Biochemist: The target is a 2Fe-2S iron-sulfur cluster-binding protein from Effusibacillus.

Target sequence: MKKSKVRIMPHNKSVEVRTGTMFLTAAILARVPLQHRCGGKGSCGTCKARIDSQFPLSSLTRWEERLLSQEEIGDGFRLSCQCRVTGESTLTVPESPLQRIVKQHLKPQ

Starting binder sequence: GPNVSAEEFLRVLEDYAEGHEEDEEAVRLLAEHPEKLDAVMADFVREMGEENFERMHRRAMAR

Folding the sequences together gives this model.
Amino acid sequence: MKKSKVRIMPHNKSVEVRTGTMFLTAAILARVPLQHRCGGKGSCGTCKARIDSQFPLSSLTRWEERLLSQEEIGDGFRLSCQCRVTGESTLTVPESPLQRIVKQHLKPQ
Amino acid sequence: GPNVSAEEFLRVLEDYAEGHEEDEEAVRLLAEHPEKLDAVMADFVREMGEENFERMHRRAMAR
């Protein structure tokens, strides 16, 4: 049984999972909050995360092509429920939209 | 802006953030700055999409 280490940022947590495990599952096992409001079906896009992987990842799914912008794809974003672990990797979980928006408006002078 | 009052927007955010500690903290902080609510709502609606926000609004008001 072959396992790969997935480092999850910015929480700096790690989990070892079998090759072929969804990145969303890896985040759940590591107890890192990652939104997945559609329950991992790929239809809502809330499980977006940047993935840096030792080995190539699978091709984009139809859902990813519809829900990720070309800029997001170019920056390495995938839907974590549509992408499976192929080797040592880093999953970068984005800041929640609400946190980002509130911080942007409440910045000190 | 959207046809939602500042008070109603805070209720939407409280419902959205329920069970997500980091979002709940963000809502509490925002509630202390009512002058920012209109600008935050505009960006939040843009982020969520209008149709999704309307569903969120209806859900929050039904509670």

Structural biologist: All structures and binding effects here are computed estimates that would need confirming by experiment.

Biochemist: The first change is His57→Trp in the binder's fourth helix, where histidine has no steady target contact. How well does this design bind?

Structural biologist: About as well as the start, by prediction. Tryptophan finds no steady contact either, so its larger ring probably has nothing to bury against. Histidine stays.

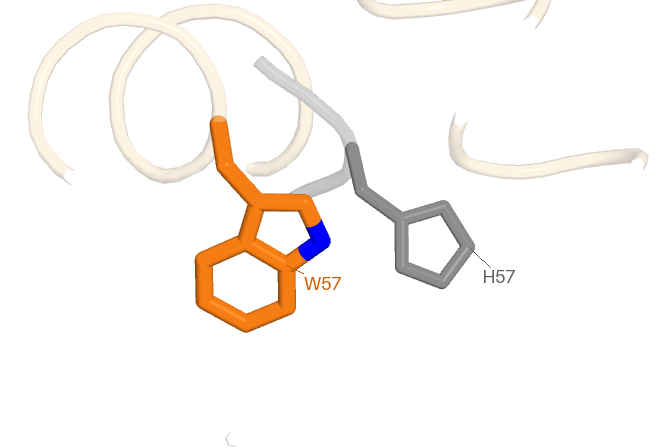
His57→Trp, with no target residue close enough to draw; close-ups show old side chains in gray, new ones in orange and target residues in blue. These views use one predicted model apiece and draw its polar contacts as dashes; the description keeps to bonds found in a majority of the models.

Biochemist: Do Leu13→Arg, Ala17→Ile and Phe44→Met make a better binder? In the first helix, Leu13 rests against the target's Leu98 and Ala17 grazes it. Phe44, in the third, contacts Leu98 and Ile101.

Structural biologist: No, a worse one is predicted, and they are dropped. The model cannot place this binder with confidence. A charged arginine beside a hydrophobic patch is a plausible cause, but the three changes can't be separated.

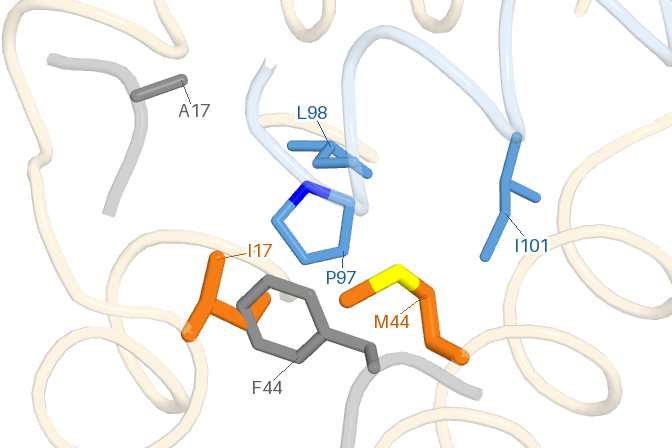
Phe44→Met and Ala17→Ile, with the target's Pro97, Leu98 and Ile101.

Biochemist: Asn52, in the fourth helix, has no steady target contact. Is the Asn52→Tyr design a poorer binder than the start?

Structural biologist: No, it is computed to be equivalent. Tyrosine lies against the target's Arg37 and hydrogen-bonds to it, but a new contact need not bring a net gain. The starting design stands.

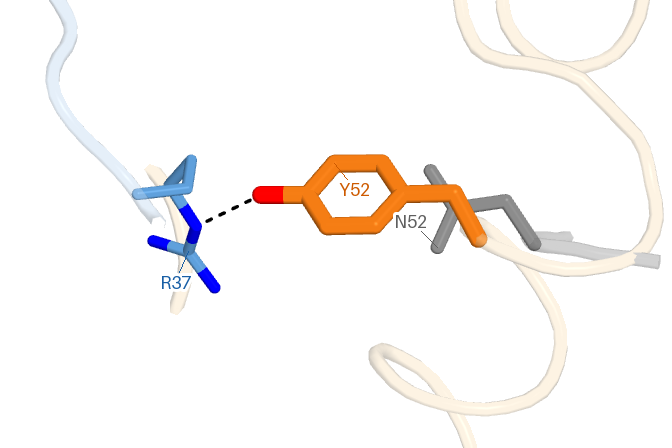
Asn52→Tyr, with the target's Arg37.

Biochemist: Would Asp23→Lys, Val40→Ile and Phe44→Trp alter binding? Asp23, in the second helix, hydrogen-bonds to the target's Ser96 and touches Leu98. Val40, in the third, meets Ile101 and His105, while Phe44 covers Leu98 and Ile101.

Structural biologist: Yes, modelled binding is weaker, so none is kept. Lysine hydrogen-bonds to the target's Gln35 instead and still touches Leu98, isoleucine keeps valine's partners, and tryptophan adds Pro97. However, the binder's Glu22 and Ala26 lose the target's Gln99, and Ala26 also loses Val102. The extra bulk may unseat the second helix.

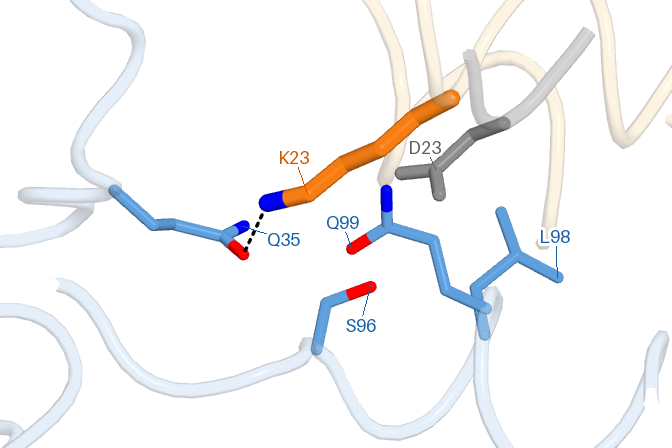
Asp23→Lys, with the target's Gln35, Ser96, Leu98 and Gln99.

Biochemist: Take Asp23→Phe, Ala26→Glu and Asn52→Tyr. Asp23 contacts the target's Ser96 and Leu98, nearby Ala26 touches Gln99 and Val102, and Asn52 has no steady partner. Does this design retain less affinity?

Structural biologist: No, its predicted affinity is far higher, making it the best design so far. The binder shifts, with Phe23 against the target's Leu98, Gln99 and Val102. Glu26 hydrogen-bonds to Gln99 and lies along Lys103 and Leu106, while Tyr52 only brushes Gln35. The binder's Asp15, Tyr16 and Glu18 gain Arg31, Pro33 and Lys13, respectively.

An aromatic ring probably suits that hydrophobic surface better than aspartate, and glutamate complements the nearby lysine. Since Tyr52 alone made no difference, I suspect the other two, though the credit belongs to the set.

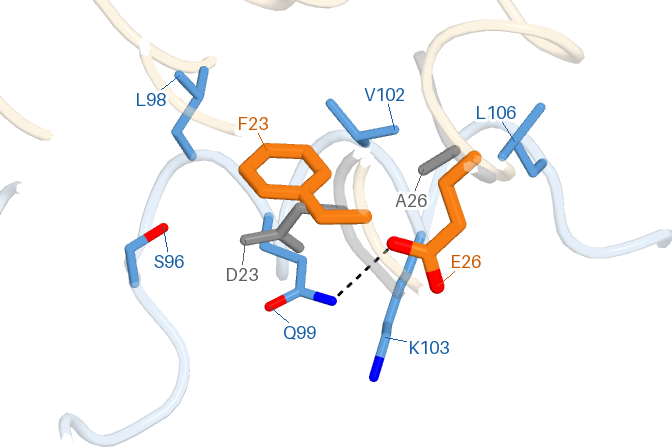
Asp23→Phe and Ala26→Glu, with the old binder overlaid on the new pose and the target's Leu98, Gln99, Val102, Lys103 and Leu106.

Biochemist: Met48, in the third helix, leans on the target's Pro97. Is it fair to say Met48→Gln outperforms the best design so far?

Structural biologist: It is, according to the prediction, and the change is carried forward. Glutamine keeps Pro97 and hydrogen-bonds to the target's Gln35 and Arg37, with a backbone hydrogen bond to Arg37 too. Its amide probably satisfies polar groups that methionine cannot.

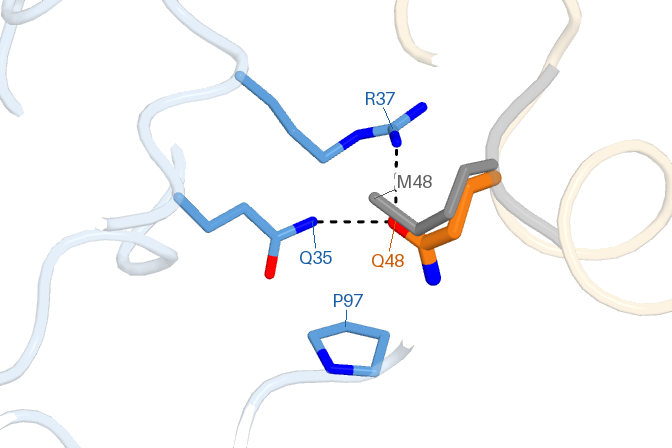
Met48→Gln, with the target's Gln35, Arg37 and Pro97.

Biochemist: Gln48 has those three partners, and Tyr52 rests on the target's Gln35. After Gln48→Met and Tyr52→Glu, how well does the binder bind?

Structural biologist: Far less well, the model suggests, so both are discarded. Methionine only skims the target's Gln35 and Arg37, and glutamate hardly reaches Arg37, despite their opposite charges. Losing the hydrogen bonds and the ring's packing together probably loosens this edge.

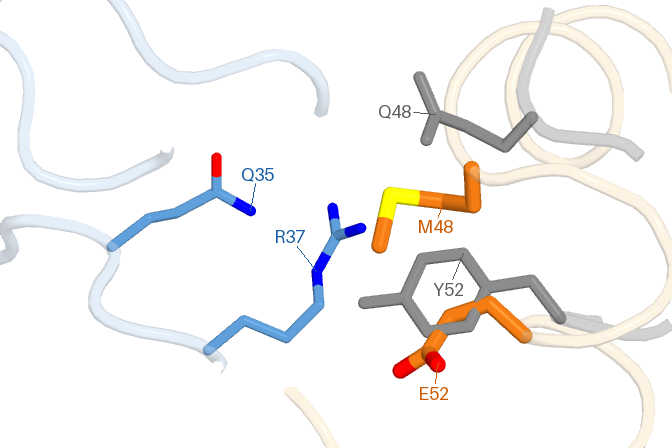
Gln48→Met and Tyr52→Glu, with the old binder overlaid on the new pose and the target's Gln35 and Arg37.

Biochemist: Does Glu26→Ala with Gln48→Met make a better binder? Glu26 contacts the target's Gln99, Lys103 and Leu106, and Gln48 contacts Gln35, Arg37 and Pro97.

Structural biologist: No, it is predicted to be worse, and neither is adopted. Alanine scarcely reaches the target's Val102 and Leu106, while methionine touches Gln35 and Pro97 without hydrogen bonds. Methionine was already the weaker option here, so this doesn't establish Glu26's own worth.

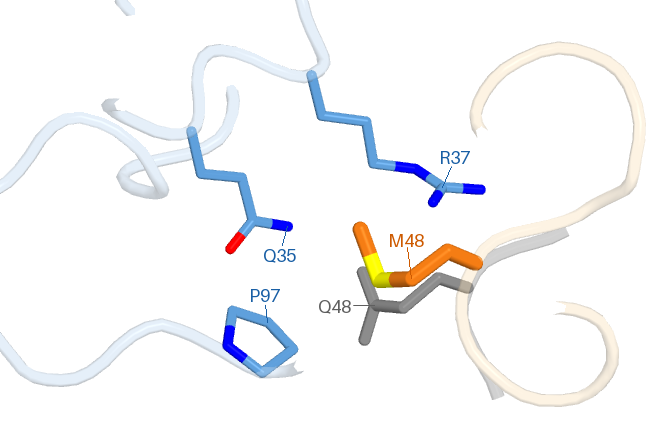
Gln48→Met, with the target's Gln35, Arg37 and Pro97.

Biochemist: His20, in a binder loop, sits against the target's Pro10 and His11. Asp43, in the third helix, hydrogen-bonds to His105. Do His20→Gln and Asp43→Gln give a poorer binder?

Structural biologist: Yes, a far poorer one in the calculation, so both are rejected. Gln20 hydrogen-bonds to the target's His11 but loses Pro10. Gln43 touches Ile101 and hydrogen-bonds to Gln104 and His105. The binder's Gln48 loses its backbone bond to Arg37. Perhaps the missing ring or negative charge matters, but the contacts don't explain so large a drop.

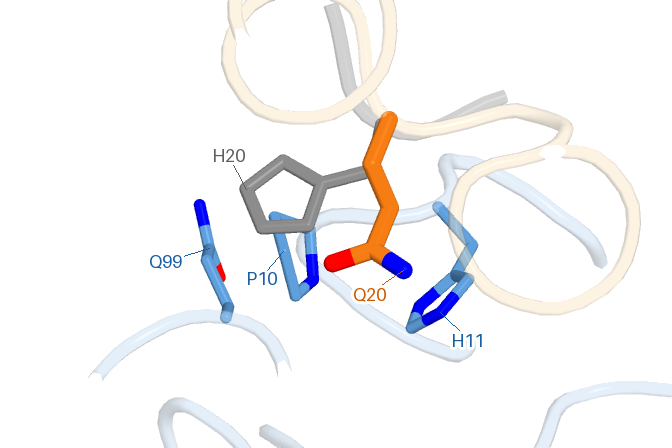
His20→Gln, with the target's Pro10, His11 and Gln99.

Biochemist: Would Asp15→Tyr and Ala39→Trp make any difference? Asp15, in the first helix, forms a salt bridge with the target's Arg31. Ala39, in the third, just grazes His105.

Structural biologist: Yes, binding is expected to weaken, and neither is kept. The new rings settle against Arg31 and His105, respectively. Asp15's salt bridge is gone, and the binder's Arg59 loses a hydrogen bond to Arg31's backbone. The binder's Glu18 picks up a salt bridge to Arg31, but apparently that doesn't compensate.

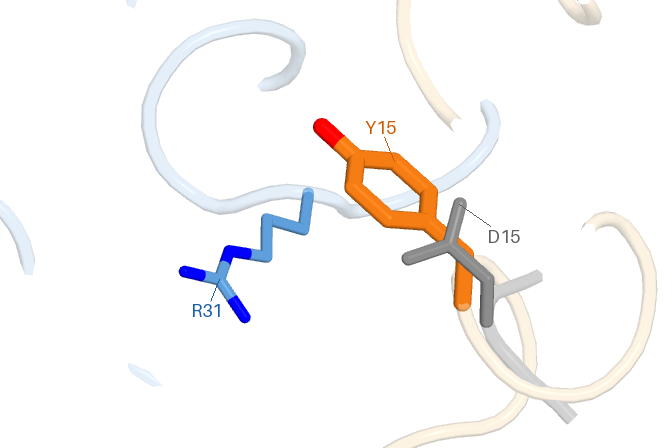
Asp15→Tyr, with the target's Arg31.

Biochemist: Phe44 contacts the target's Leu98 and Ile101, and Met56, in the fourth helix, also touches Leu98. Do Phe44→Leu and Met56→Ala leave less affinity?

Structural biologist: No, computed affinity rises, and this becomes the best design so far. Leucine keeps both partners, alanine has no steady contact, and the binder's Tyr52 gains the target's Pro97. Gln48 loses its backbone bond to Arg37, so that bond seems dispensable. Smaller side chains may ease crowding around Leu98, though neither change is tested alone.

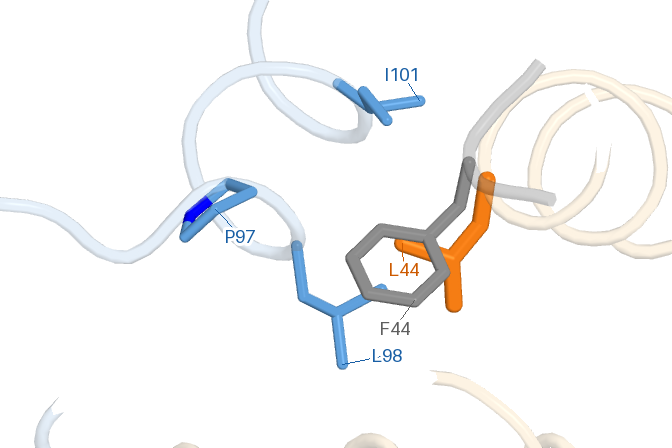
Phe44→Leu, with the target's Pro97, Leu98 and Ile101.

Biochemist: Glu18, in a binder loop, lies against the target's Lys13 and forms a salt bridge with it. Can we say Glu18→His outperforms the best design so far?

Structural biologist: No, predicted performance is on par, and glutamate stays. Histidine still touches Lys13 and hydrogen-bonds to it, so a polar contact may serve as well as the charge pair.

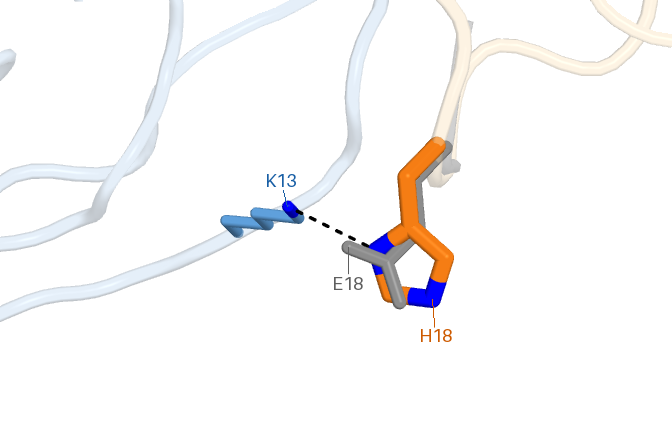
Glu18→His, with the target's Lys13.

Biochemist: How well does it bind after Glu26→Arg and Arg59→Met? Glu26 contacts the target's Gln99, Lys103 and Leu106. Arg59, in the fourth helix, lies against Pro33 and Arg31, making backbone hydrogen bonds with Arg31 despite their like charges.

Structural biologist: Far less well, by prediction, so both are set aside. No reliable binding arrangement emerges. Arginine at 26 could repel the target's Lys103, and methionine cannot reproduce arginine's side-chain hydrogen bonding. Either might be responsible.

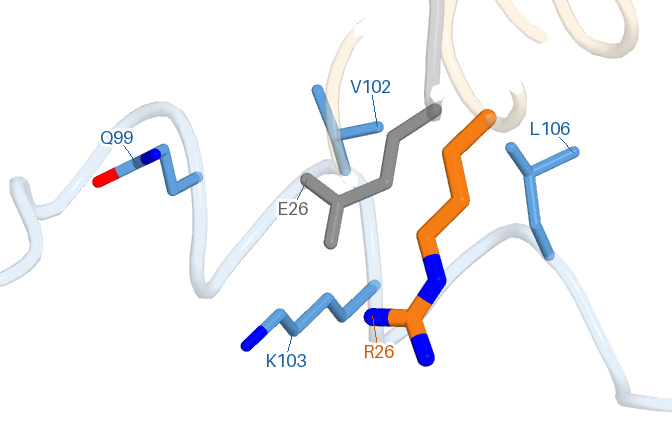
Glu26→Arg, with the target's Gln99, Val102, Lys103 and Leu106.

Biochemist: Do Leu13→Tyr and Ala39→Ser improve the binder? Leu13 sits against the target's Leu98, and Ala39 only brushes His105.

Structural biologist: No, modelled binding is far worse, and they are dropped. Serine hydrogen-bonds to His105, but tyrosine has no steady target contact. The binder's Asp15 and Glu18 lose their salt bridges to Arg31 and Lys13. Tyrosine may fit poorly in leucine's space, displacing the first helix and its loop.

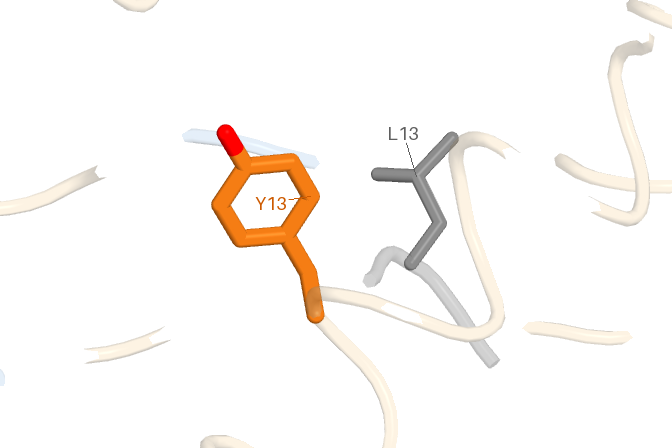
Leu13→Tyr, with the old binder overlaid on the new pose and no target residue close enough to draw.

Biochemist: Is a design with Tyr16→Trp, Leu44→Ser and Arg59→Phe a poorer binder? Tyr16, in the first helix, touches the target's Pro33 and Leu98. Leu44 contacts Leu98 and Ile101, and Arg59 holds Arg31 and Pro33.

Structural biologist: Yes, it is predicted to be far poorer, so none is retained. Tryptophan keeps both partners and adds a backbone hydrogen bond to the target's His11. Serine hardly reaches Leu98 and Ile101, and phenylalanine has no steady contact. Those two losses seem likelier causes than the tryptophan.

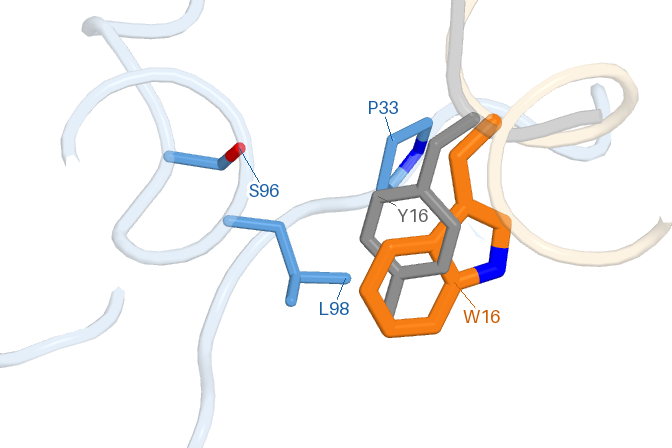
Tyr16→Trp, with the target's Pro33, Ser96 and Leu98.

Biochemist: Would Glu18→Leu and Leu44→Phe shift binding? Glu18 pairs with the target's Lys13, and Leu44 meets Leu98 and Ile101.

Structural biologist: Yes, computed binding is weaker, and neither is kept. Leu18 touches Lys13 without a polar bond. Phe44 keeps leucine's partners, but the binder's Tyr52 loses the target's Pro97. That fits the crowding idea, though the lost salt bridge could contribute too.

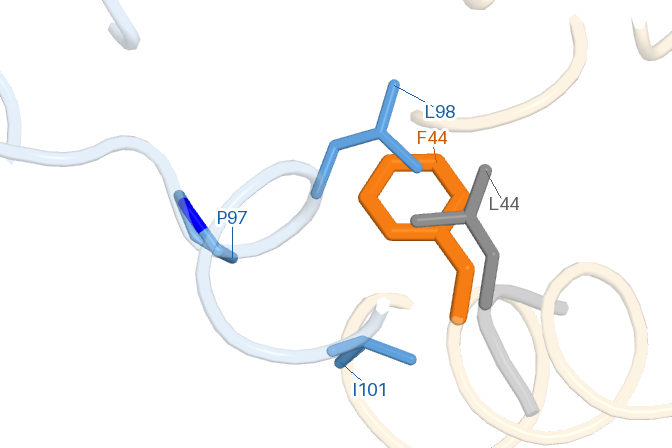
Leu44→Phe, with the target's Pro97, Leu98 and Ile101.

Biochemist: Which design is best overall?

Structural biologist: The one carrying Asp23→Phe, Ala26→Glu, Phe44→Leu, Met48→Gln, Asn52→Tyr and Met56→Ala. It is predicted to bind far better than the start, with a confidently modelled interface.

Final sequence: GPNVSAEEFLRVLEDYAEGHEEFEEEVRLLAEHPEKLDAVMADLVREQGEEYFERAHRRAMAR

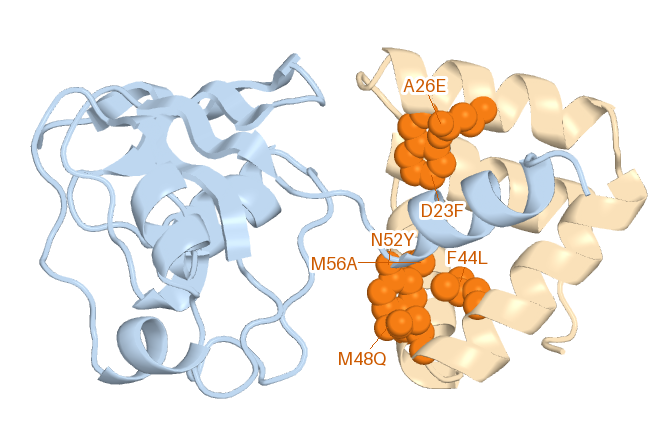
The final complex, with the target in pale blue, the binder in pale orange and side chains that differ from the start as orange spheres.

Biochemist: What does this target want from a binder?

Structural biologist: The predictions favor hydrophobic cover for the target helix bearing Leu98, Ile101, Val102 and Leu106. The binder's Leu13, Tyr16, Phe23, Leu29, Leu30, Val40 and Leu44 supply it. Fit seems to outweigh bulk, with an aromatic ring at 23, leucine at 13 and 44, and alanine at 56.

Around that patch, they favor polar partners. The clearest is the binder's Gln48, bonding to the target's Gln35 and Arg37, with Tyr52 packed alongside. The binder's Asp15, Glu26 and Glu47 put negative charge near Arg31, Lys103 and Arg100, respectively, and position 18 accepts glutamate or histidine. His20, Asp43 and Arg59 also look worth keeping, although their evidence comes from combined changes.

With the same caveat, the predictions advise against arginine or tyrosine at binder position 13, positive charge at 26, serine or large rings at 44, and hydrophobic replacements for Arg59. They also disfavor methionine at 48, where a hydrogen-bonding amide does better.